Scientist: The site centres on a tyrosine, the middle one of three in a row on a strand beside a helix. It belongs to a prefoldin subunit from Gryllus longicercus, and the binder is a nanobody, numbered sequentially like the target.

Target: MNMDDEKPEASFADVERILNRYNEYQTEHAEMISVLERMESELQRTVNDLDSLRQVGEDSYYYRVSGMPKMKVRDVLPYLQQEKMKKEKQIENLRKKIVQHNEEMTEFKRKHMKRMDTKDMPSTSYAETP

Starting nanobody: QVQLQESGGGLEQPGGSLRLSCATSGVTGDILTIGWYRQAPGKQRELVATFLSTGSIVYADFVEGRFTISRDNAKNTVYLQMNGLRPEDTAVYYCHAVIRPPGSRSSRDYWGQGTQVTVSS

How do they meet?

Colleague: The structures and effects on binding are all computed, with no experiment behind them. The binder's CDR2 pairs its backbone with target Tyr61 and Tyr63, rests against that middle tyrosine, Tyr62, and hydrogen-bonds to Arg45 and Asp49 on the target helix. Binder Leu32 in CDR1 and Arg100 in CDR3 meet target Asn48.

Scientist: Is predicted binding worse or better with Leu52Ser in CDR2?

Colleague: Far worse. Binder Leu52 lies against target Asp49, Leu53 and Tyr62, bridging helix and strand. Serine is probably too small and polar to fill that space, and the mutant has no reliable pose.

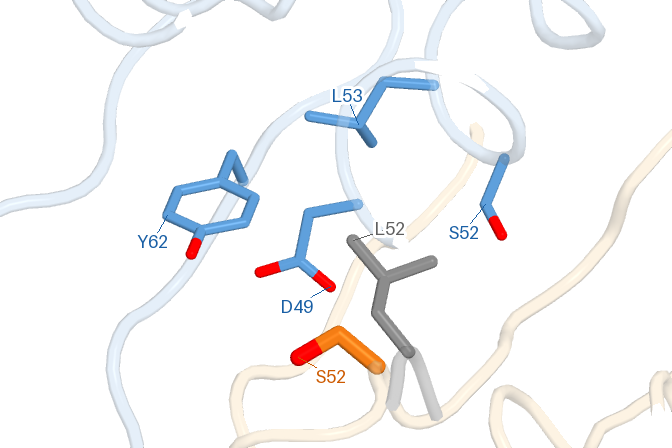
Leu52Ser near target Asp49, Leu53 and Tyr62, with the old side chain gray, the new one orange and target residues blue. Here and below, any dashes link polar atoms that lie close in one sampled model; the discussion ignores those that don't recur across predictions.

Scientist: Could Val58Trp, also in CDR2, give a tighter hold?

Colleague: No, a much looser one is predicted. Binder Val58 only grazes target Leu53, Val56, Ser60, Tyr61, Tyr62 and Val73. With tryptophan no clear binding arrangement emerges, suggesting that those light contacts leave little spare room.

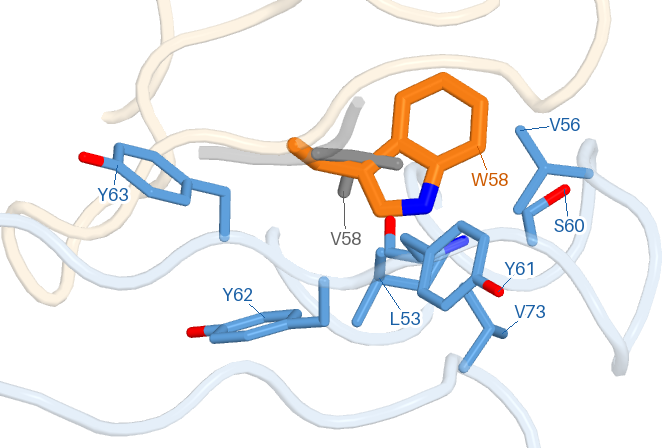
Val58Trp among target Leu53, Val56, Tyr61, Tyr62 and Val73.

Scientist: Is binding preserved, improved or reduced following Leu52Phe?

Colleague: Preserved, as modelled. The ring keeps target Asp49 and Leu53 but trades Tyr62 for target Ser52. Binder Leu47 gains contact with target Tyr61, while binder Ser56 moves its hydrogen bond from Tyr62 to Tyr63 and binder Ile57 loses its backbone pairing. The changes seem to cancel, and the parent, our best design so far, stays.

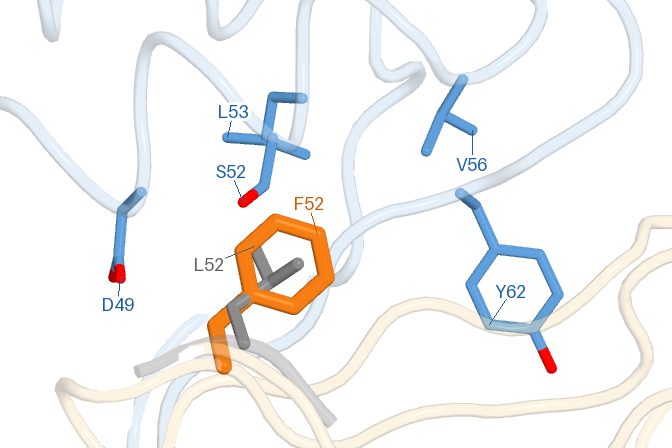
Leu52Phe beside target Asp49, Ser52, Leu53 and Tyr62.

Scientist: Is it true that Ser56Asp in CDR2 would leave binding unaffected?

Colleague: No, it is expected to drop. Binder Ser56 rests on target Tyr62 and hydrogen-bonds to it. A carboxylate may be costly to strip of water beside that ring, though the mutant's pose is too uncertain to tell.

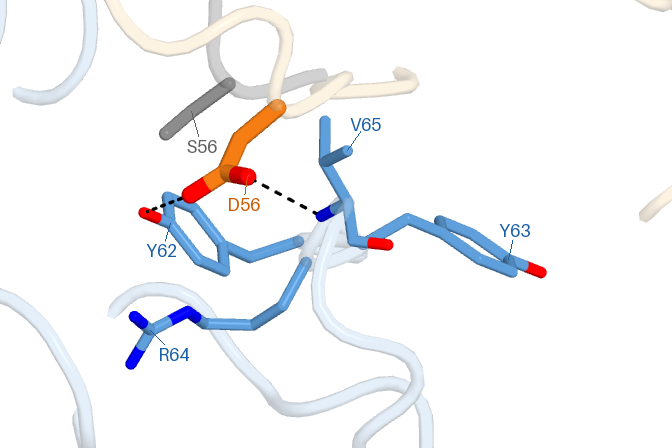
Ser56Asp near target Tyr62, Tyr63 and Arg64.

Scientist: Do Gly55Pro and Val58Asn together make binding worse or better?

Colleague: Far worse in the prediction, with no dependable pose. Binder Gly55 just brushes target Val65, and proline could strain the CDR2 turn there. Asparagine puts a polar amide in Val58's largely hydrophobic surroundings. Either mutation could be responsible.

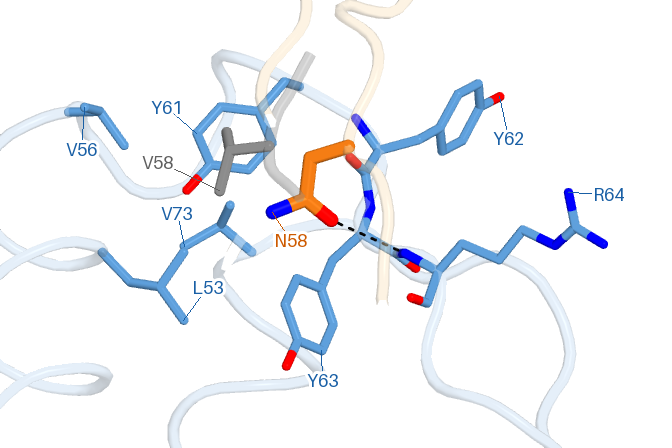
Val58Asn near target Leu53, Val56, Tyr62 and Val73.

Scientist: Could Val58Tyr tighten the hold?

Colleague: No, the computed hold is much looser. The valine's light contacts with target Leu53, Val56 and the strand give way to no settled pose. As with tryptophan, the ring is probably too bulky so close to the paired backbones.

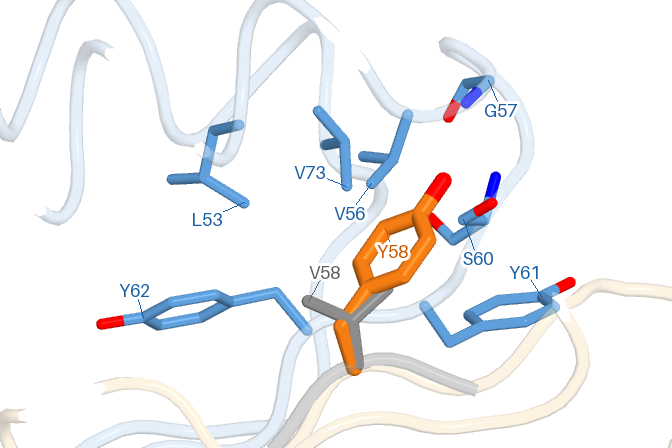
Val58Tyr laid onto the parent's pose, among target Leu53, Val56, Tyr61 and Tyr62.

Scientist: Does Ser56Ala preserve, improve or reduce binding?

Colleague: It improves predicted binding. Alanine gives up serine's hydrogen bond to target Tyr62 but still sits against the ring. A small nonpolar group apparently suits this spot, perhaps because the bond never repays the cost of taking a hydroxyl out of water. This mutant becomes the parent.

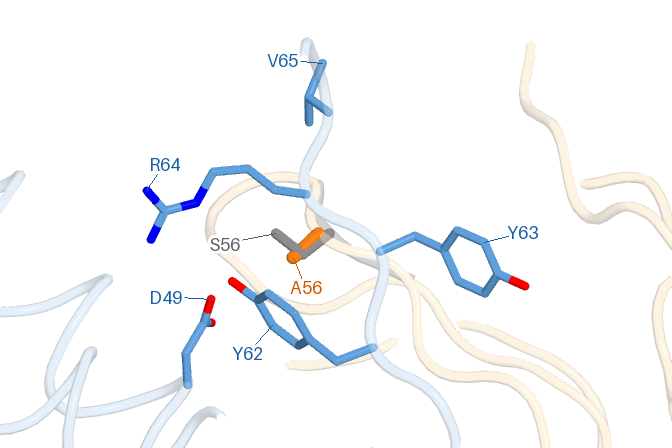
Ser56Ala beside target Tyr62, Tyr63 and Arg64.

Scientist: Would Leu52Ser leave this parent's binding unaffected?

Colleague: Yes, essentially unaffected in the model. Serine replaces leucine's packing with a hydrogen bond to target Asp49, and the pose shifts. Binder Leu47 moves from target Val56 to Tyr61, and binder Ala56 leaves Tyr62. That alternative fit may compensate, though the contacts don't explain why it appears only with Ala56. The parent keeps Leu52.

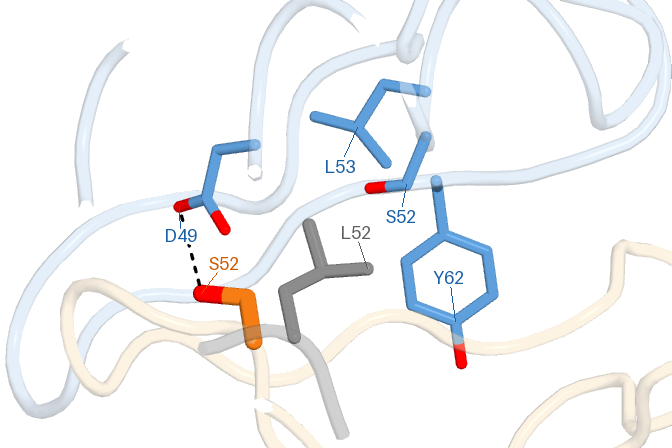
Leu52Ser near target Asp49, Ser52, Leu53 and Tyr62.

Scientist: Is binding worse or better with Leu52Ser plus Ser53Tyr?

Colleague: Far worse, by prediction. Binder Ser52 again bonds to target Asp49. Binder Tyr53 lies on target Arg45 and Asn48 and keeps the backbone bond to Asp49, but the old serine's other hydrogen bonds to Arg45 and Asp49 go. Since Leu52Ser alone is tolerated in this parent, the tyrosine seems a poor fit when the leucine is missing.

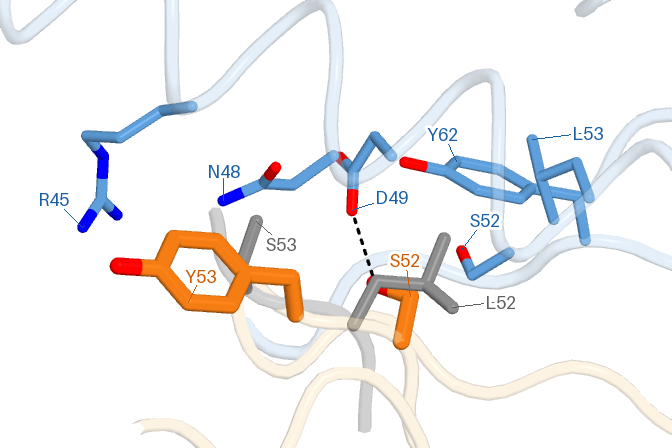
Ser53Tyr and Leu52Ser near target Arg45, Asn48, Asp49 and Tyr62.

Scientist: Could Tyr59His in CDR2, with Ser106Ile in CDR3, give a tighter hold?

Colleague: Yes, a tighter one is predicted. Binder His59 keeps the tyrosine's backbone pairing with target Tyr61 and its packing on Tyr63. Its smaller, polar ring also rests on Tyr61 and hydrogen-bonds to target Lys70. Binder Glu64 gains a salt bridge to that lysine, and binder Ile57 and Val58 settle against the strand. Binder position 106 has no lasting contact before or after, so histidine is the likelier cause, but neither mutation appears alone. Both enter the parent.

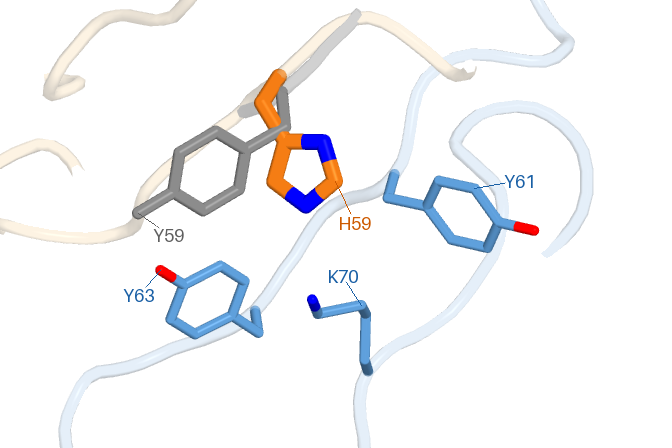
Tyr59His beside target Tyr61, Tyr63 and Lys70.

Scientist: Is binding preserved, improved or reduced following Ser53Arg and Ala56Met?

Colleague: Greatly reduced, as computed, and no trustworthy pose remains. In this parent, binder Ser53 lies against target Arg45, which could repel another arginine. Methionine may be too long for Ala56's place on target Tyr62. Their effects can't be separated.

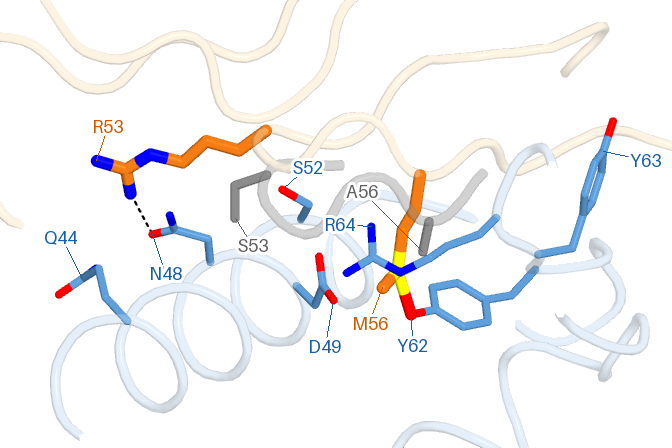
Ala56Met and Ser53Arg near target Asn48, Asp49, Tyr62 and Arg64.

Scientist: Is it true that Leu52Ile would make no difference?

Colleague: No, predicted binding falls steeply. Isoleucine still touches target Asp49 and Tyr62 but loses target Leu53, and a new backbone bond from binder Thr54 to target Arg64 doesn't compensate. Branching nearer the backbone may spoil the fit. Still, serine also lacks that Leu53 contact and is tolerated in one setting, so its loss only partly explains the drop.

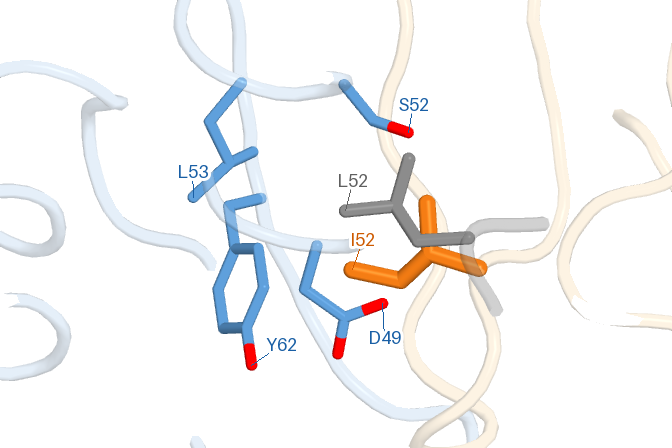
Leu52Ile beside target Asp49, Leu53 and Tyr62.

Scientist: Is binding worse or better with Ser53Tyr alone?

Colleague: Better, in the prediction. Like the serine, binder Tyr53 touches target Arg45 and bonds through its backbone to Asp49, but its broad ring also covers Asn48. Binder Thr54 gains backbone and side-chain hydrogen bonds to target Arg64, although binder Val58 eases off Tyr62. Unlike the earlier Tyr53 mutant, this one has Leu52, His59 and Ile106, so the benefit appears to depend on context. It becomes the parent.

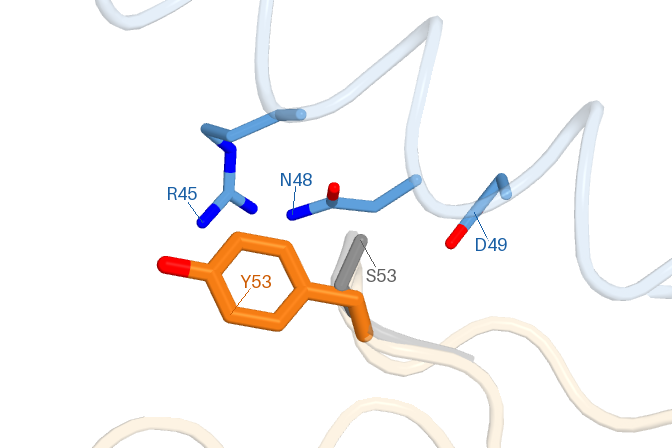
Ser53Tyr against target Arg45, Asn48 and Asp49.

Scientist: Could Thr54Pro in CDR2 strengthen the hold?

Colleague: No, the modelled hold is far weaker, without a convincing pose. Binder Thr54 rests on target Arg45 and Asp49, and bonds to Asp49 and Arg64 through both backbone and side chain. Proline has neither a hydroxyl nor a backbone NH, which probably dismantles that network.

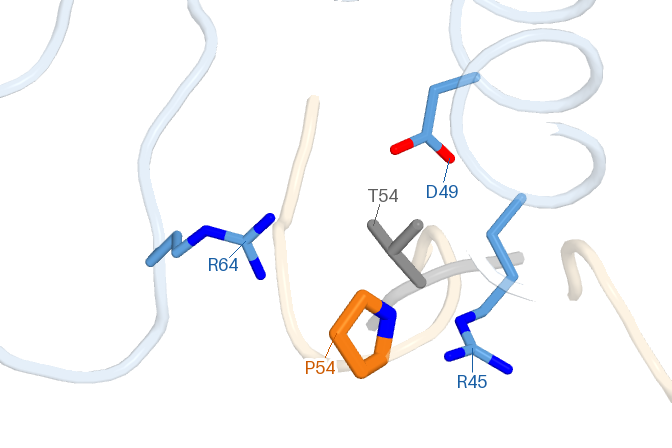
Thr54Pro near target Arg45, Asp49 and Arg64.

Scientist: Does Tyr53Ile preserve, improve or reduce binding?

Colleague: It reduces predicted binding. Isoleucine keeps the contact with target Arg45 and the backbone bond to Asp49, but no longer reaches Asn48, and binder Thr54 loses its bonds to target Arg64. The ring's reach seems to matter more than hydrophobicity alone.

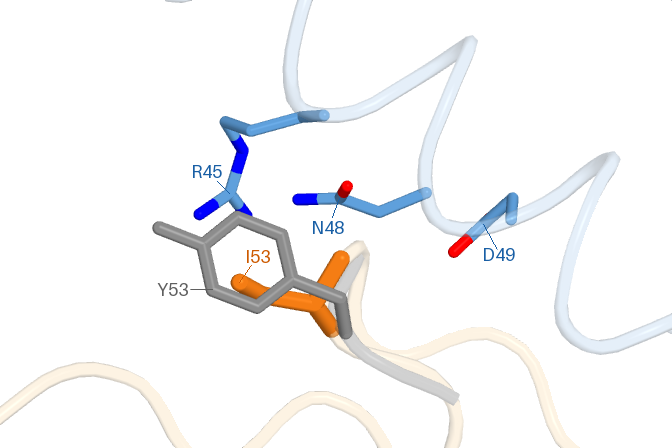
Tyr53Ile beside target Arg45, Asn48 and Asp49.

Scientist: Would Thr54Tyr leave binding unaffected?

Colleague: No, a large drop is expected, and the binder's position becomes uncertain. Tyrosine has a hydroxyl too, but at the far end of a bulky ring, probably unable to link target Asp49 and Arg64 as the compact threonine does.

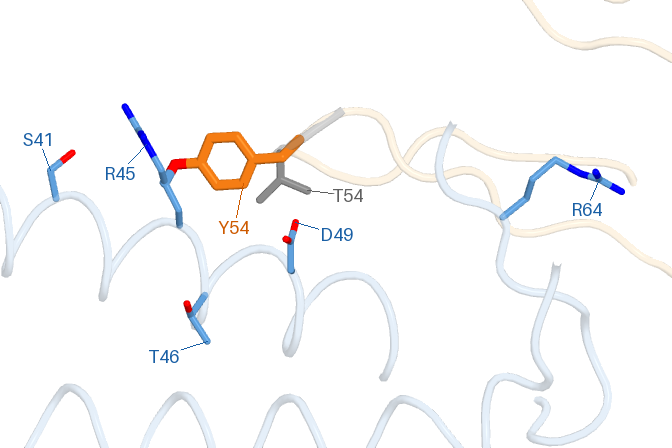
Thr54Tyr near target Arg45, Asp49 and Arg64.

Scientist: Is binding worse or better with Val58Ser?

Colleague: Far worse, as modelled. In place of valine's faint contacts, serine touches target Val56 and hydrogen-bonds to the backbone of target Tyr61. Binder Asp30 and Thr33 gain helix contacts, but binder Leu52 and Tyr53 lose target Asp49, and binder Thr54 slips off Arg45. With both larger and smaller replacements faring badly, valine looks like a spacer that seats CDR2.

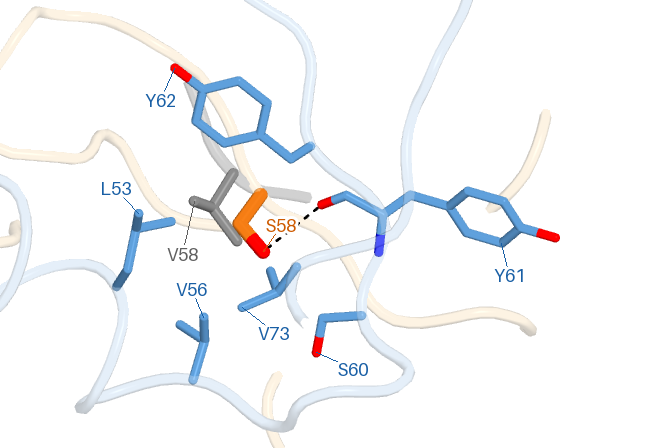
Val58Ser among target Leu53, Val56, Tyr61 and Tyr62.

Scientist: Which design comes out best overall?

Colleague: The one carrying Ser53Tyr, Ser56Ala, Tyr59His and Ser106Ile. Its modelled interface is confident, and it is predicted to bind far better than the starting nanobody.

Final nanobody: QVQLQESGGGLEQPGGSLRLSCATSGVTGDILTIGWYRQAPGKQRELVATFLYTGAIVHADFVEGRFTISRDNAKNTVYLQMNGLRPEDTAVYYCHAVIRPPGSRISRDYWGQGTQVTVSS

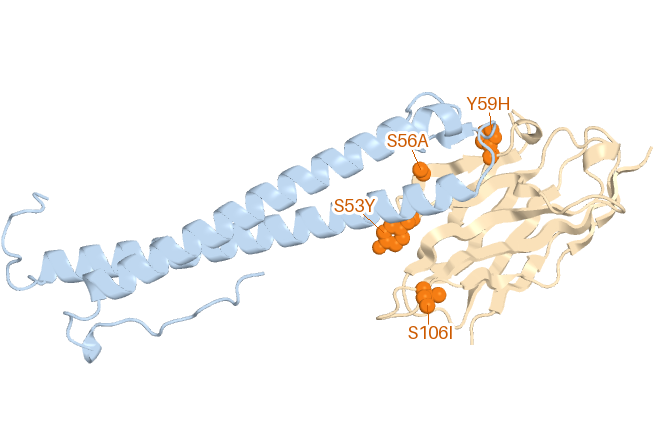
The whole final complex, with the target pale blue, the binder pale orange and the side chains that differ from the start as orange spheres.

Scientist: So what does this target want from a binder?

Colleague: The predictions favor a CDR2 that grips helix and strand together. On the helix side, they favor leucine at binder position 52 between target Asp49, Leu53 and Tyr62, with phenylalanine tolerated in the starting design. Alongside that leucine, they favor tyrosine at 53 over target Arg45 and Asn48, and a compact threonine at 54 bonding to target Asp49 and Arg64.

On the strand side, they favor backbone pairing from binder positions 57 and 59, a small nonpolar alanine at 56 against target Tyr62, and valine at 58. Histidine at 59, with binder Glu64 meeting target Lys70, looks favorable, though it is seen only together with Ile106.

They disfavor isoleucine at binder position 52 or 53, proline or tyrosine at 54, aspartate at 56, and large rings or serine at 58. Serine at 52 is risky, because its effect depends on the rest of the loop.